Designing an antibody against an N5-glutamine methyltransferase family protein

Our target is an N5-glutamine methyltransferase family protein from Actinotignum schaalii: PPPPPPPPPPPPPPAPPPPPPPPQQAGPLVLDLGTGSGAIALSIATEVPAARVIGVDTDPRALQLAATNNARYGSPVTFLHHDVAEPLPELDHAVSVVVANPPYIPPDTPVCAEVRADPARALWGGGADGLDLPRLFVARAAQLLRDGGILVLEHAETQSAPLREYARSVGFTRVATGRDLAGRERFLEAEYGHM

We start from this antibody Fv, numbered sequentially along each chain: VH: EVQLLESGGGLVQPGGSLRLSCAASGFTFSYYEMSWVRQAPGKGLEWVSAINGGGSSTYYADSVKGRFTISRDNSKNTLYLQMNSLRAEDTAVYYCVKELGFGSGDDDSDRPSWGRGTTVTVSS VL: QSVLTQPPSVSEAPGQRVTIACSGSSSKLRLVLVSWYQQLPGKAPTLLIYYGSKRPSGVSDRFSGSKSGTSASLAISGLQSEDEADYYCAALFLRTGTEVFGGGTKVTVL

In silico complex, binder last:
Amino acid sequence: PPPPPPPPPPPPPPAPPPPPPPPQQAGPLVLDLGTGSGAIALSIATEVPAARVIGVDTDPRALQLAATNNARYGSPVTFLHHDVAEPLPELDHAVSVVVANPPYIPPDTPVCAEVRADPARALWGGGADGLDLPRLFVARAAQLLRDGGILVLEHAETQSAPLREYARSVGFTRVATGRDLAGRERFLEAEYGHM
Amino acid sequence: EVQLLESGGGLVQPGGSLRLSCAASGFTFSYYEMSWVRQAPGKGLEWVSAINGGGSSTYYADSVKGRFTISRDNSKNTLYLQMNSLRAEDTAVYYCVKELGFGSGDDDSDRPSWGRGTTVTVSS
Amino acid sequence: QSVLTQPPSVSEAPGQRVTIACSGSSSKLRLVLVSWYQQLPGKAPTLLIYYGSKRPSGVSDRFSGSKSGTSASLAISGLQSEDEADYYCAALFLRTGTEVFGGGTKVTVL
């Protein structure tokens, strides 16, 4: 079988603006779910100035760090305290690219004392396989992406096949697994839309 | 303390142009989105335009799009509004606004601040 | 016309509570980043509420905000004569990055 497509880059920073959409549209809308420090969102915003980039997280400490980083870059990203379990109807089927980094450590994974001090929501994806939150992020992305929109979601090396199966079940096509620099299966890469 | 001092208002004929300036101090200017909000005599507030801290993203109300241009010079801590093709309905007090920053708003340096405004009158 | 609708005026006696509504005009207009401003006569507006319900330091807890779907609300408890002012809601639209103000509400203390 053909090799899987390479891991998708962060939303396409090198692409010149596509042929102009209708004049009332802004450039591509990019959403970073689980934005953490905002590093990915800020990289996209600085490399693709036409993009409108929004980063969301539930962790106030992460968002404080993201806001501090944002300011140093001239605040190109909108950061929002938002729980992915809740809908964002203003953005339904309007988003060009979703990038996501949900919690994915399965419960009962041995962790050192320093890691155990972290809030449980930050570390554990929920459910027996650690996939409750990653699946929730995939489902939310399906609701937010426009036809032809792209999801890139980071996951644990052992989670690739279940997440591909779930993504297909909620409307993604061209579903593939991307690898990190060490060759480990770490990314779900999927295009949303009608077959 | 945050200070925003607008200037450049005045009387101008319809079709004319003005450039408003806003001198900012008391905060790291390049970190914050800035905006212009106007208020016609006896009327409510109308958002006009905004620009991000680095100047790379600009936004406009439909009523001014194509006629007004927001810009900033971070080396001079100054926000600008270039207003072309002025109309009678552009008559207003124009406020310079520092938008809400990071840090939750519990720190006074992070809360929105408004200047005292500068008056633009468009009249024959 | 403003996409955010506020009543033009409300009145109440001192010590009472007033509530000012701010309504979006579209079912897709979710009021996520809502702010409220007070404008005393002859003064520039000042921020009372941001993110729908948060107060900056220095703003009395007599002011409270709430939101639900396409609607937001400002409440003023224990109404005092110095609360007589114009009050504006404002919303940032996430999709476009643009902002709008409501038409304003004049609060009169009887």
């Amino acid at each position: 079988p053909p090799p899987p497509p390479p891991p998708p880059p962060p939303p396409p920073p090198p692409a010149p603006p596509p042929p102009p959409p209708p004049p009332q549209q802004a450039g591509p809308l990019v959403l970073d779910l689980g934005t953490g420090s905002g590093a990915i969102a800020l990289s996209i915003a600085t490399e693709v100035p036409a993009a409108r980039v929004i980063g969301v997280d539930t962790d106030p400490r992460a968002l404080q760090l993201a806001a501090t980083n944002n300011a140093r870059y001239g605040s190109p990203v909108t950061f929002l305290h938002h729980d992915v379990a809740e809908p964002l109807p203003e953005l339904d089927h309007a988003v060009s690219v979703v990038v996501a980094n949900p919690p994915y450590i399965p419960p009962d994974t041995p962790v050192c004392a320093e890691v155990r001090a972290d809030p449980a929501r930050a570390l554990w994806g929920g459910g027996a396989d650690g996939l409750d939150l990653p699946r929730l992020f995939v489902a939310r992305a399906a609701q937010l992406l426009r036809d032809g929109g792209i999801l890139v979601l980071e996951h644990a090396e052992t989670q690739s096949a279940p997440l591909r199966e779930y993504a297909r079940s909620v409307g993604f096509t061209r579903v593939a697994t991307g690898r990190d620099l060490a060759g480990r299966e770490r990314f779900l890469e999927a295009e949303y839309g009608h077959m | 303390e945050v200070q925003l001092l607008e200037s450049g208002g005045g009387l101008v004929q319809p079709g004319g142009s003005l450039r408003l300036s806003c001198a900012a101090s008391g905060f790291t200017f390049s970190y914050y989105e800035m905006s212009w909000v106007r208020q016609a005599p006896g009327k409510g507030l109308e958002w006009v335009s905004a620009i991000n801290g680095g100047g790379s993203s600009t936004y406009y109300a439909d009523s001014v799009k194509g006629r007004f241009t927001i810009s900033r010079d971070n080396s001079k801590n100054t926000l600008y509004l270039q207003m072309n093709s002025l109309r009678a309905e552009d008559t207003a007090v124009y406020y310079c606004v520092k938008e809400l920053g990071f840090g939750s708003g519990d720190d006074d340096s992070d809360r929105p601040s408004w200047g005292r405004g500068t008056t633009v009158t468009v009249s024959s | 016309q403003s996409v955010l609708t506020q009543p033009p005026s409300v009145s109440e006696a001192p010590g009472q509570r007033v509530t000012i509504a701010c309504s979006g005009s579209s079912s897709k207009l979710r009021l996520v980043l809502v702010s409220w401003y007070q404008q005393l006569p002859g003064k520039a507006p000042t921020l009372l509420i941001y993110y729908g319900s948060k107060r900056p330091s220095g703003v009395s807890d007599r002011f409270s905000g709430s939101k639900s779907g396409t609607s937001a609300s400002l409440a003023i408890s224990g109404l005092q004569s110095e609360d007589e002012a114009d009050y504006y809601c404002a919303a940032l639209f996430l999709r476009t990055g643009t902002e709008v103000f409501g038409g304003g509400t004049k609060v009169t203390v009887l």

Plausible as they may seem, the structures and binding effects that follow are all computed, and none has been measured.

Variant 1. We begin with heavy-chain Y to S at position 31 and light-chain F to W at position 93. The pair is predicted to impair binding. In the starting design, heavy-chain Y31 rests against the target's helical A71 and R72, and its backbone hydrogen-bonds to target S75. Light-chain F93 only grazes target R52 and E90. The variant cannot be placed reliably, so its contacts are unknown. Losing the tyrosine ring may matter, but so may the bulkier tryptophan. The starting design remains our working design.

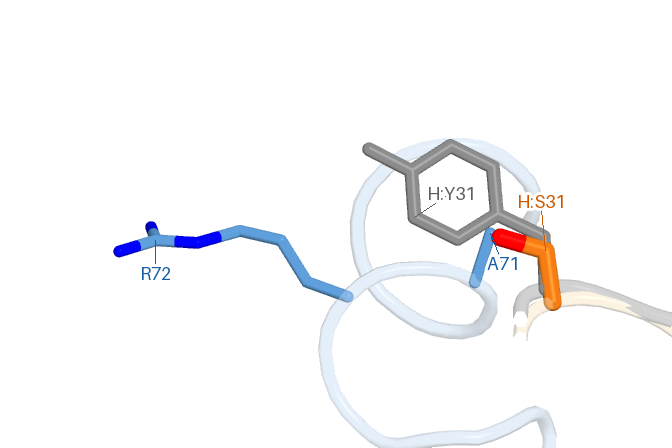
Heavy-chain Y to S at position 31 beside target A71 and R72, with the old side chain gray, the new one orange and the target's residues blue. Throughout, dashed lines are the polar contacts of just the one model drawn; the text follows the consensus of the predictions, so the two can differ.

Variant 2. Next come three light-chain replacements: R to I at position 30, L to Q at 94 and G to E at 97. Predicted affinity is much lower. Light-chain R30 normally lies against target P89, L94 hydrogen-bonds through its backbone to target R52 and E90, and G97 just reaches R52. No dependable binding geometry emerges. A side chain at 97 could crowd the CDR-L3 loop, though any of the three might be responsible.

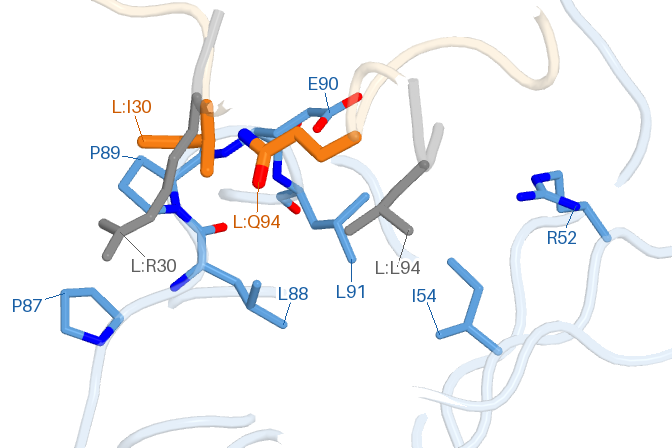
Light-chain L to Q at 94 and R to I at 30, overlaid on the earlier pose, near target R52, P89, E90 and L91.

Variant 3. A single replacement, heavy-chain P to L at position 112, is predicted to improve binding. Neither residue makes lasting contact with the target from this spot in CDR-H3, so the contacts do not explain the gain. Proline restricts the backbone, and removing it perhaps lets the loop settle differently. This becomes the working design.

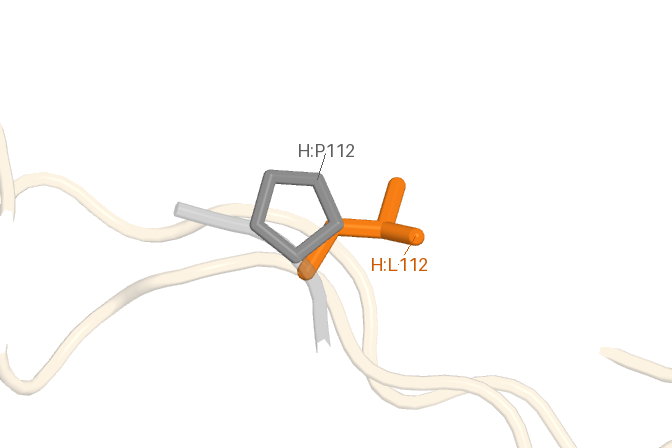
Heavy-chain P to L at 112, with no target residue near enough to show.

Variant 4. With light-chain R to D at position 95, we get what is expected to be a far weaker binder. The arginine forms hydrogen bonds with target E90, through both its backbone and its side chain, and leans on target A94. With aspartate, the model finds no convincing placement. A likely reason is that a negative charge now sits close to the target's acidic E90. We leave it behind.

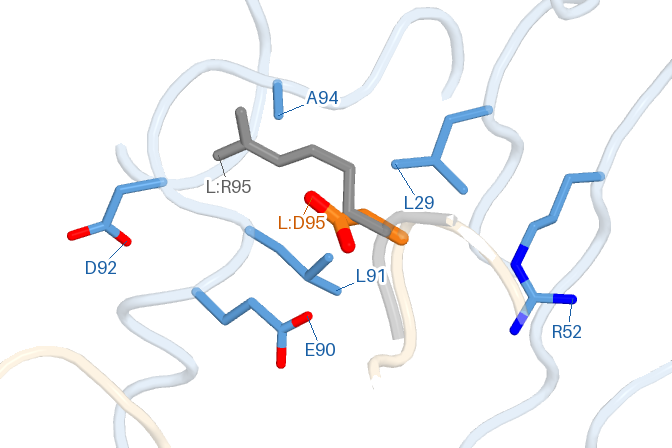
Light-chain R to D at 95, overlaid on the earlier pose, near target R52, E90, L91, D92 and A94.

Variant 5. Staying in light-chain CDR-L3, we try F to Y at position 93, R to L at 95 and G to N at 97. Together they are predicted to diminish binding sharply. Leucine cannot make the arginine's side-chain hydrogen bond to target E90, while the other two replacements add bulk where contact with the target was faint. The variant's pose is uncertain, and we cannot single out a cause.

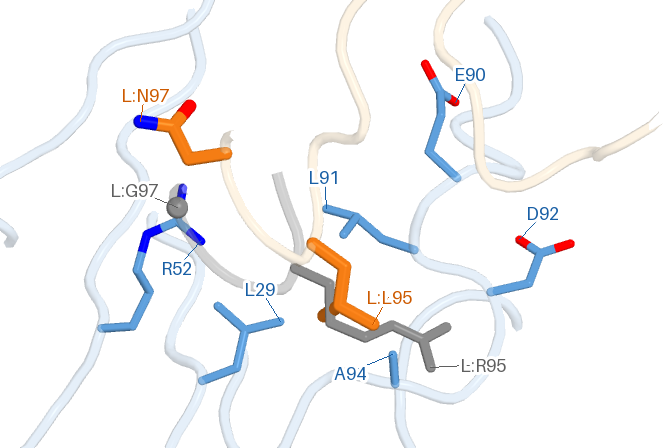
Light-chain R to L at 95 and G to N at 97, near target R52, E90, L91 and A94.

Variant 6. In the heavy chain, we change G to Y at position 53 and G to N at 105. This is expected to be a much weaker binder. Heavy-chain G53, in CDR-H2, shares a backbone-to-backbone hydrogen bond with G74 in a target loop, whereas G105 has no persistent contact. The variant has no trustworthy pose. Two backbones this close may leave no room for a ring, although the second replacement could contribute.

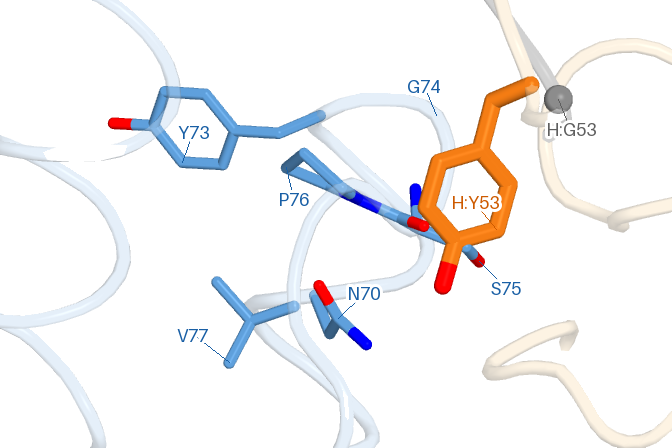
Heavy-chain G to Y at 53, overlaid on the earlier pose, near target N70, Y73, G74 and S75.

Variant 7. Heavy-chain Y to L at position 31, with G to K at 53, is predicted to impair binding severely. Again the antibody cannot be positioned with confidence. Both replacements face the same stretch of the target, so the pair may disturb the ring's packing on A71 and R72 along with the backbone pairing at G74.

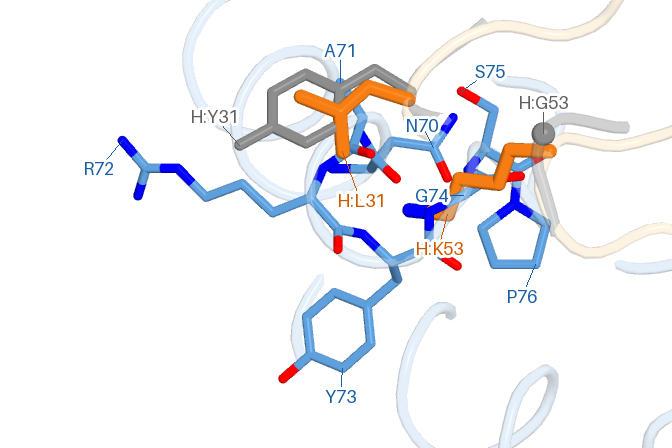
Heavy-chain Y to L at 31 and G to K at 53, overlaid on the earlier pose, near target A71, R72, G74 and S75.

Variant 8. Here we combine heavy-chain G to K at position 103 with light-chain V to Y at 32 and G to I at 97. Predicted affinity is far lower. In the working design, the backbone of heavy-chain G103 hydrogen-bonds to target T68, light-chain V32 sits against L80 on a target strand, and light-chain G97 brushes target R52. All three residues grow considerably, so crowding is a reasonable guess, but there is no reliable pose to check it against.

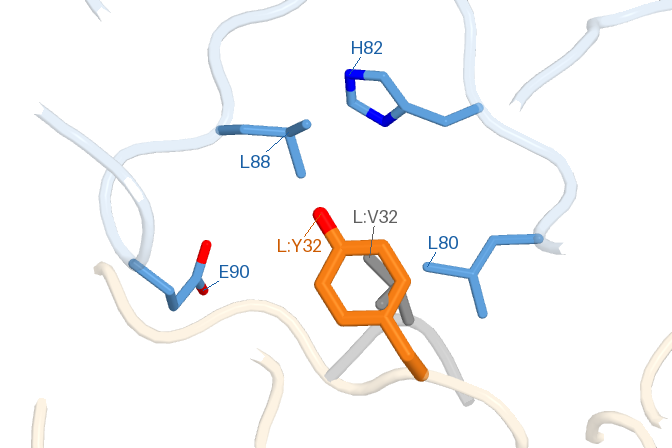
Light-chain V to Y at 32, near target L80, H82, L88 and E90.

Variant 9. Now take heavy-chain Y to M at position 31 and light-chain L to F at 94. A large loss of binding is predicted. Light-chain L94 nestles against target L91 while its backbone bonds to target R52 and E90. Phenylalanine is also hydrophobic, but may fit that space poorly, and methionine lacks the flat face that heavy-chain Y31 offers the target helix. With the pose unresolved, both ideas stay tentative.

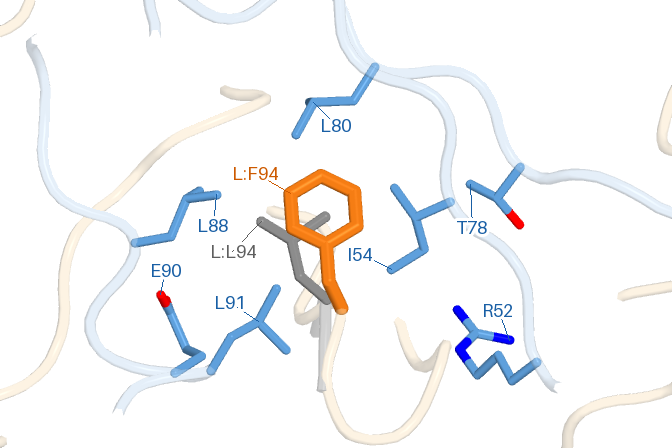
Light-chain L to F at 94, near target R52, L80, E90 and L91.

Variant 10. Two light-chain replacements, K to M at position 54 and F to R at 93, are predicted to boost binding greatly. Position 54, in CDR-L2, has no steady contact before or after, and R93 only skims target R52 and E90, as the phenylalanine did. The new contacts appear in the heavy chain: G53 adds a backbone hydrogen bond to target S75, and F102 packs against the target's helical P60 and L63. The effect seems indirect, and we cannot assign it to either replacement. Both enter the working design.

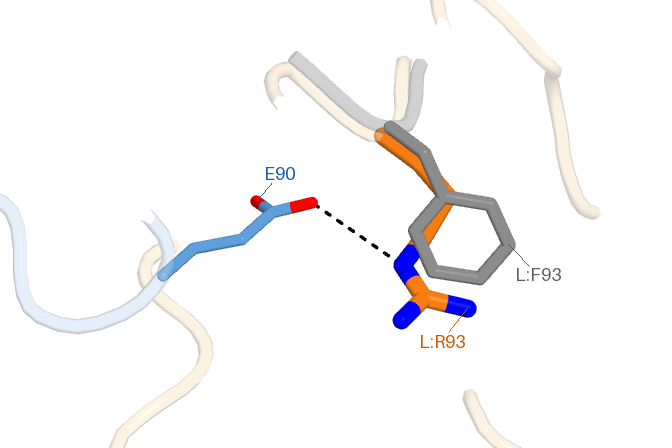
Light-chain F to R at 93, beside target E90.

Variant 11. We try heavy-chain Y to S at position 31 again, now with heavy-chain G to R at 55. Predicted affinity is much lower. The serine still touches target A71 and forms hydrogen bonds with that residue's backbone and with target S75, but the packing on R72 is gone. Heavy-chain R55 finds no steady partner, and the contacts just gained by heavy-chain G53 and F102 disappear. New hydrogen bonds, it seems, need not make up for lost packing.

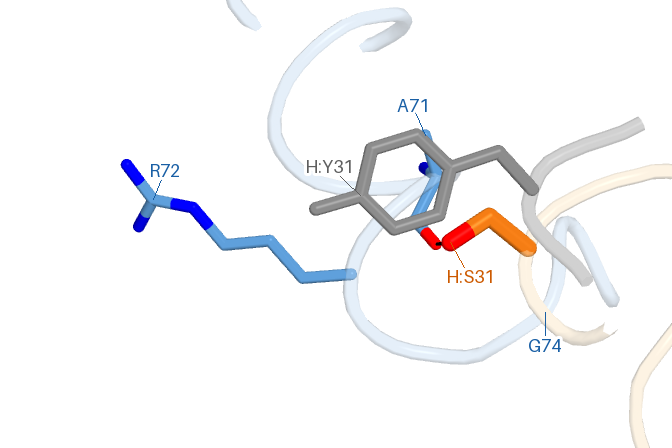
Heavy-chain Y to S at 31, near target A71, R72 and G74.

Variant 12. This one joins heavy-chain G to L at position 53 with light-chain Y to F at 51 and R to D at 93. It is expected to be a far weaker binder, and its placement is unclear. Leucine may obstruct the backbone bonds from heavy-chain G53 to target G74 and S75. Light-chain Y51, lightly touching target F79, loses its hydroxyl, and the aspartate brings negative charge near target E90. Any of these could count against it.

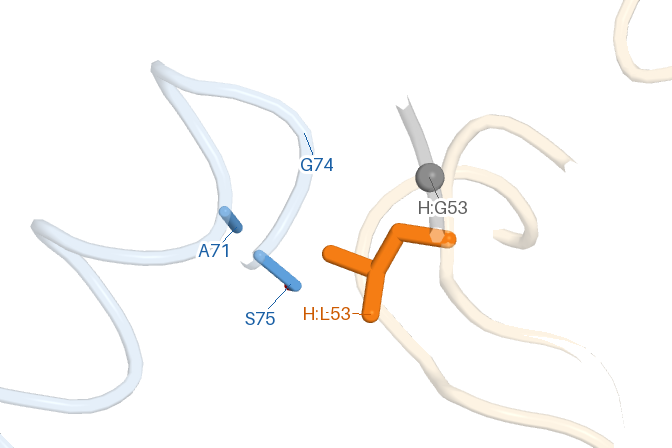
Heavy-chain G to L at 53, near target A71, G74 and S75.

Variant 13. In the light chain, we replace L to Q at position 33, R to I at 93 and R to L at 95. The combination is predicted to improve binding. Q33 keeps the packing on target L80, and I93 remains at the fringe of target R52 and E90. L95 gives up a side-chain hydrogen bond and the contact with target A94, but keeps its backbone bond to E90 and now packs on target L91. Light-chain V32 also gains contact with target H82, and light-chain L94 with E90. Better packing may explain the gain, though no replacement is isolated. Evidently neither arginine is essential, and the leucine at 95 was probably not the sole trouble in variant 5. We carry all three forward.

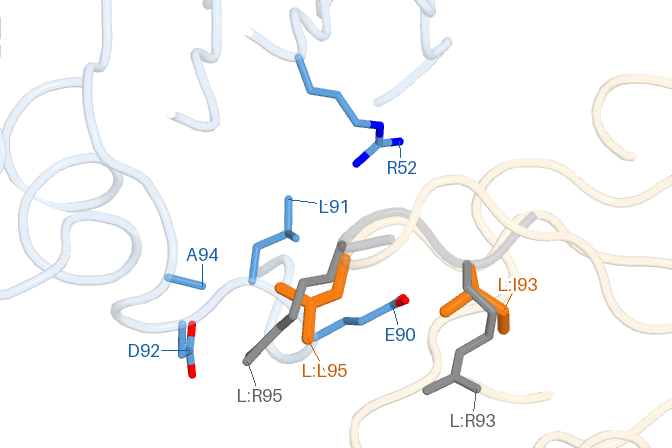
Light-chain R to L at 95 and R to I at 93, near target R52, E90, L91 and A94.

Variant 14. Heavy-chain Y to V at position 31 and D to K at 106, with light-chain L to V at 92, are predicted to diminish binding greatly. Heavy-chain V31 touches target A71 and bonds through its backbone to S75, but no longer packs on R72. Heavy-chain position 106 stays out of steady contact, and light-chain V92 loses the leucine's slight touch on target T78 and L80. The antibody shifts. Light-chain L95 gains packing on target E90, but heavy-chain N52, G53 and F102 lose contacts with target G74, S75 and P60, respectively. The shorter side chains may support the earlier pose less well.

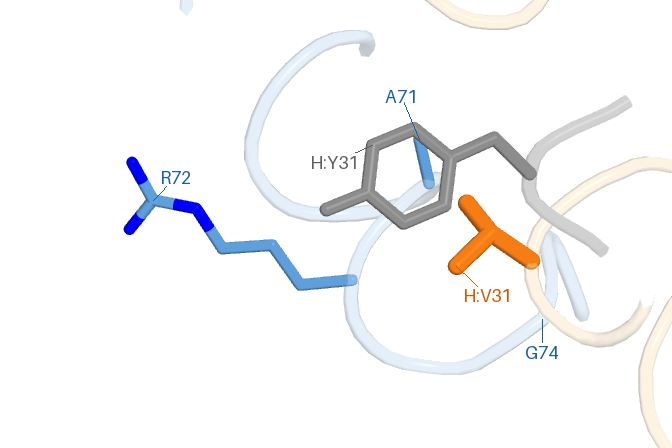
Heavy-chain Y to V at 31, near target A71, R72 and G74.

Variant 15. With light-chain L to E at position 29 and T to K at 96, predicted affinity is far lower. The original residues lightly touch target E90 and R52, respectively, and their replacements lose those contacts. Each puts a charge near a like charge, so repulsion may be why the pose moves. Heavy-chain Y31 and light-chain L95 gain backbone bonds to target S75 and R52, but heavy-chain G53 loses its bond to S75, and heavy-chain F102 leaves target P60 and H81.

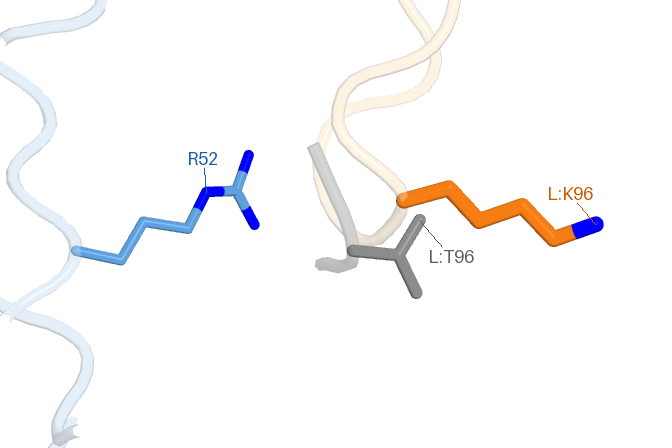
Light-chain T to K at 96, beside target R52.

The best design overall is variant 13, expected to be a much stronger binder than the start, with a confidently modelled interface. It carries heavy-chain L112 and light-chain Q33, M54, I93 and L95: VH: EVQLLESGGGLVQPGGSLRLSCAASGFTFSYYEMSWVRQAPGKGLEWVSAINGGGSSTYYADSVKGRFTISRDNSKNTLYLQMNSLRAEDTAVYYCVKELGFGSGDDDSDRLSWGRGTTVTVSS VL: QSVLTQPPSVSEAPGQRVTIACSGSSSKLRLVQVSWYQQLPGKAPTLLIYYGSMRPSGVSDRFSGSKSGTSASLAISGLQSEDEADYYCAALILLTGTEVFGGGTKVTVL

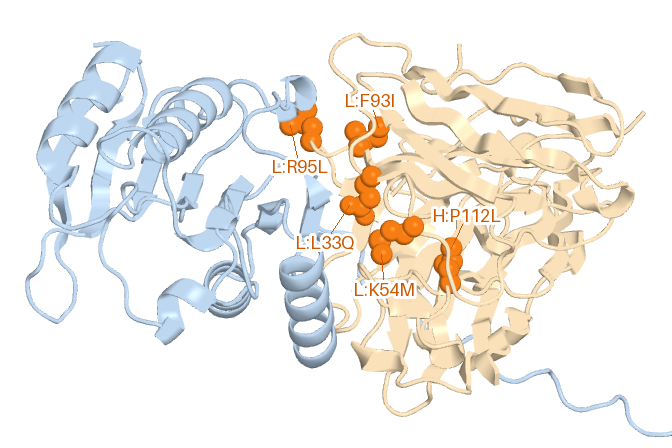
The whole final complex, with the target pale blue, the antibody pale orange and the side chains that differ from the start as orange spheres.

So what does this target want? On the heavy-chain side, the predictions favor tyrosine at 31 against target A71 and R72, and glycine at 53, where the backbone meets target G74 and S75. Every variant altering either fared worse, though always alongside other replacements. Heavy-chain N52 and G54 also bond to G74, while the aromatic F102 covers target P60, L63, Q64 and H81. Leucine is favored over proline at heavy-chain 112.

On the light-chain side, the favored design has leucines at 94 and 95, packing on target L91 while their backbones bond to E90 and, for L94, R52. Light-chain V32 and Q33 cover target L80, K28 and R30 lie against target P89, and Y51 hydrogen-bonds to the backbone of target F79. Light-chain 93 accepts arginine or isoleucine. The predictions argue against aspartate at light-chain 95 and, more tentatively, against other acidic residues near target E90, positive charge beside target R52, and any side chain in place of the glycines at heavy-chain 53 and light-chain 97.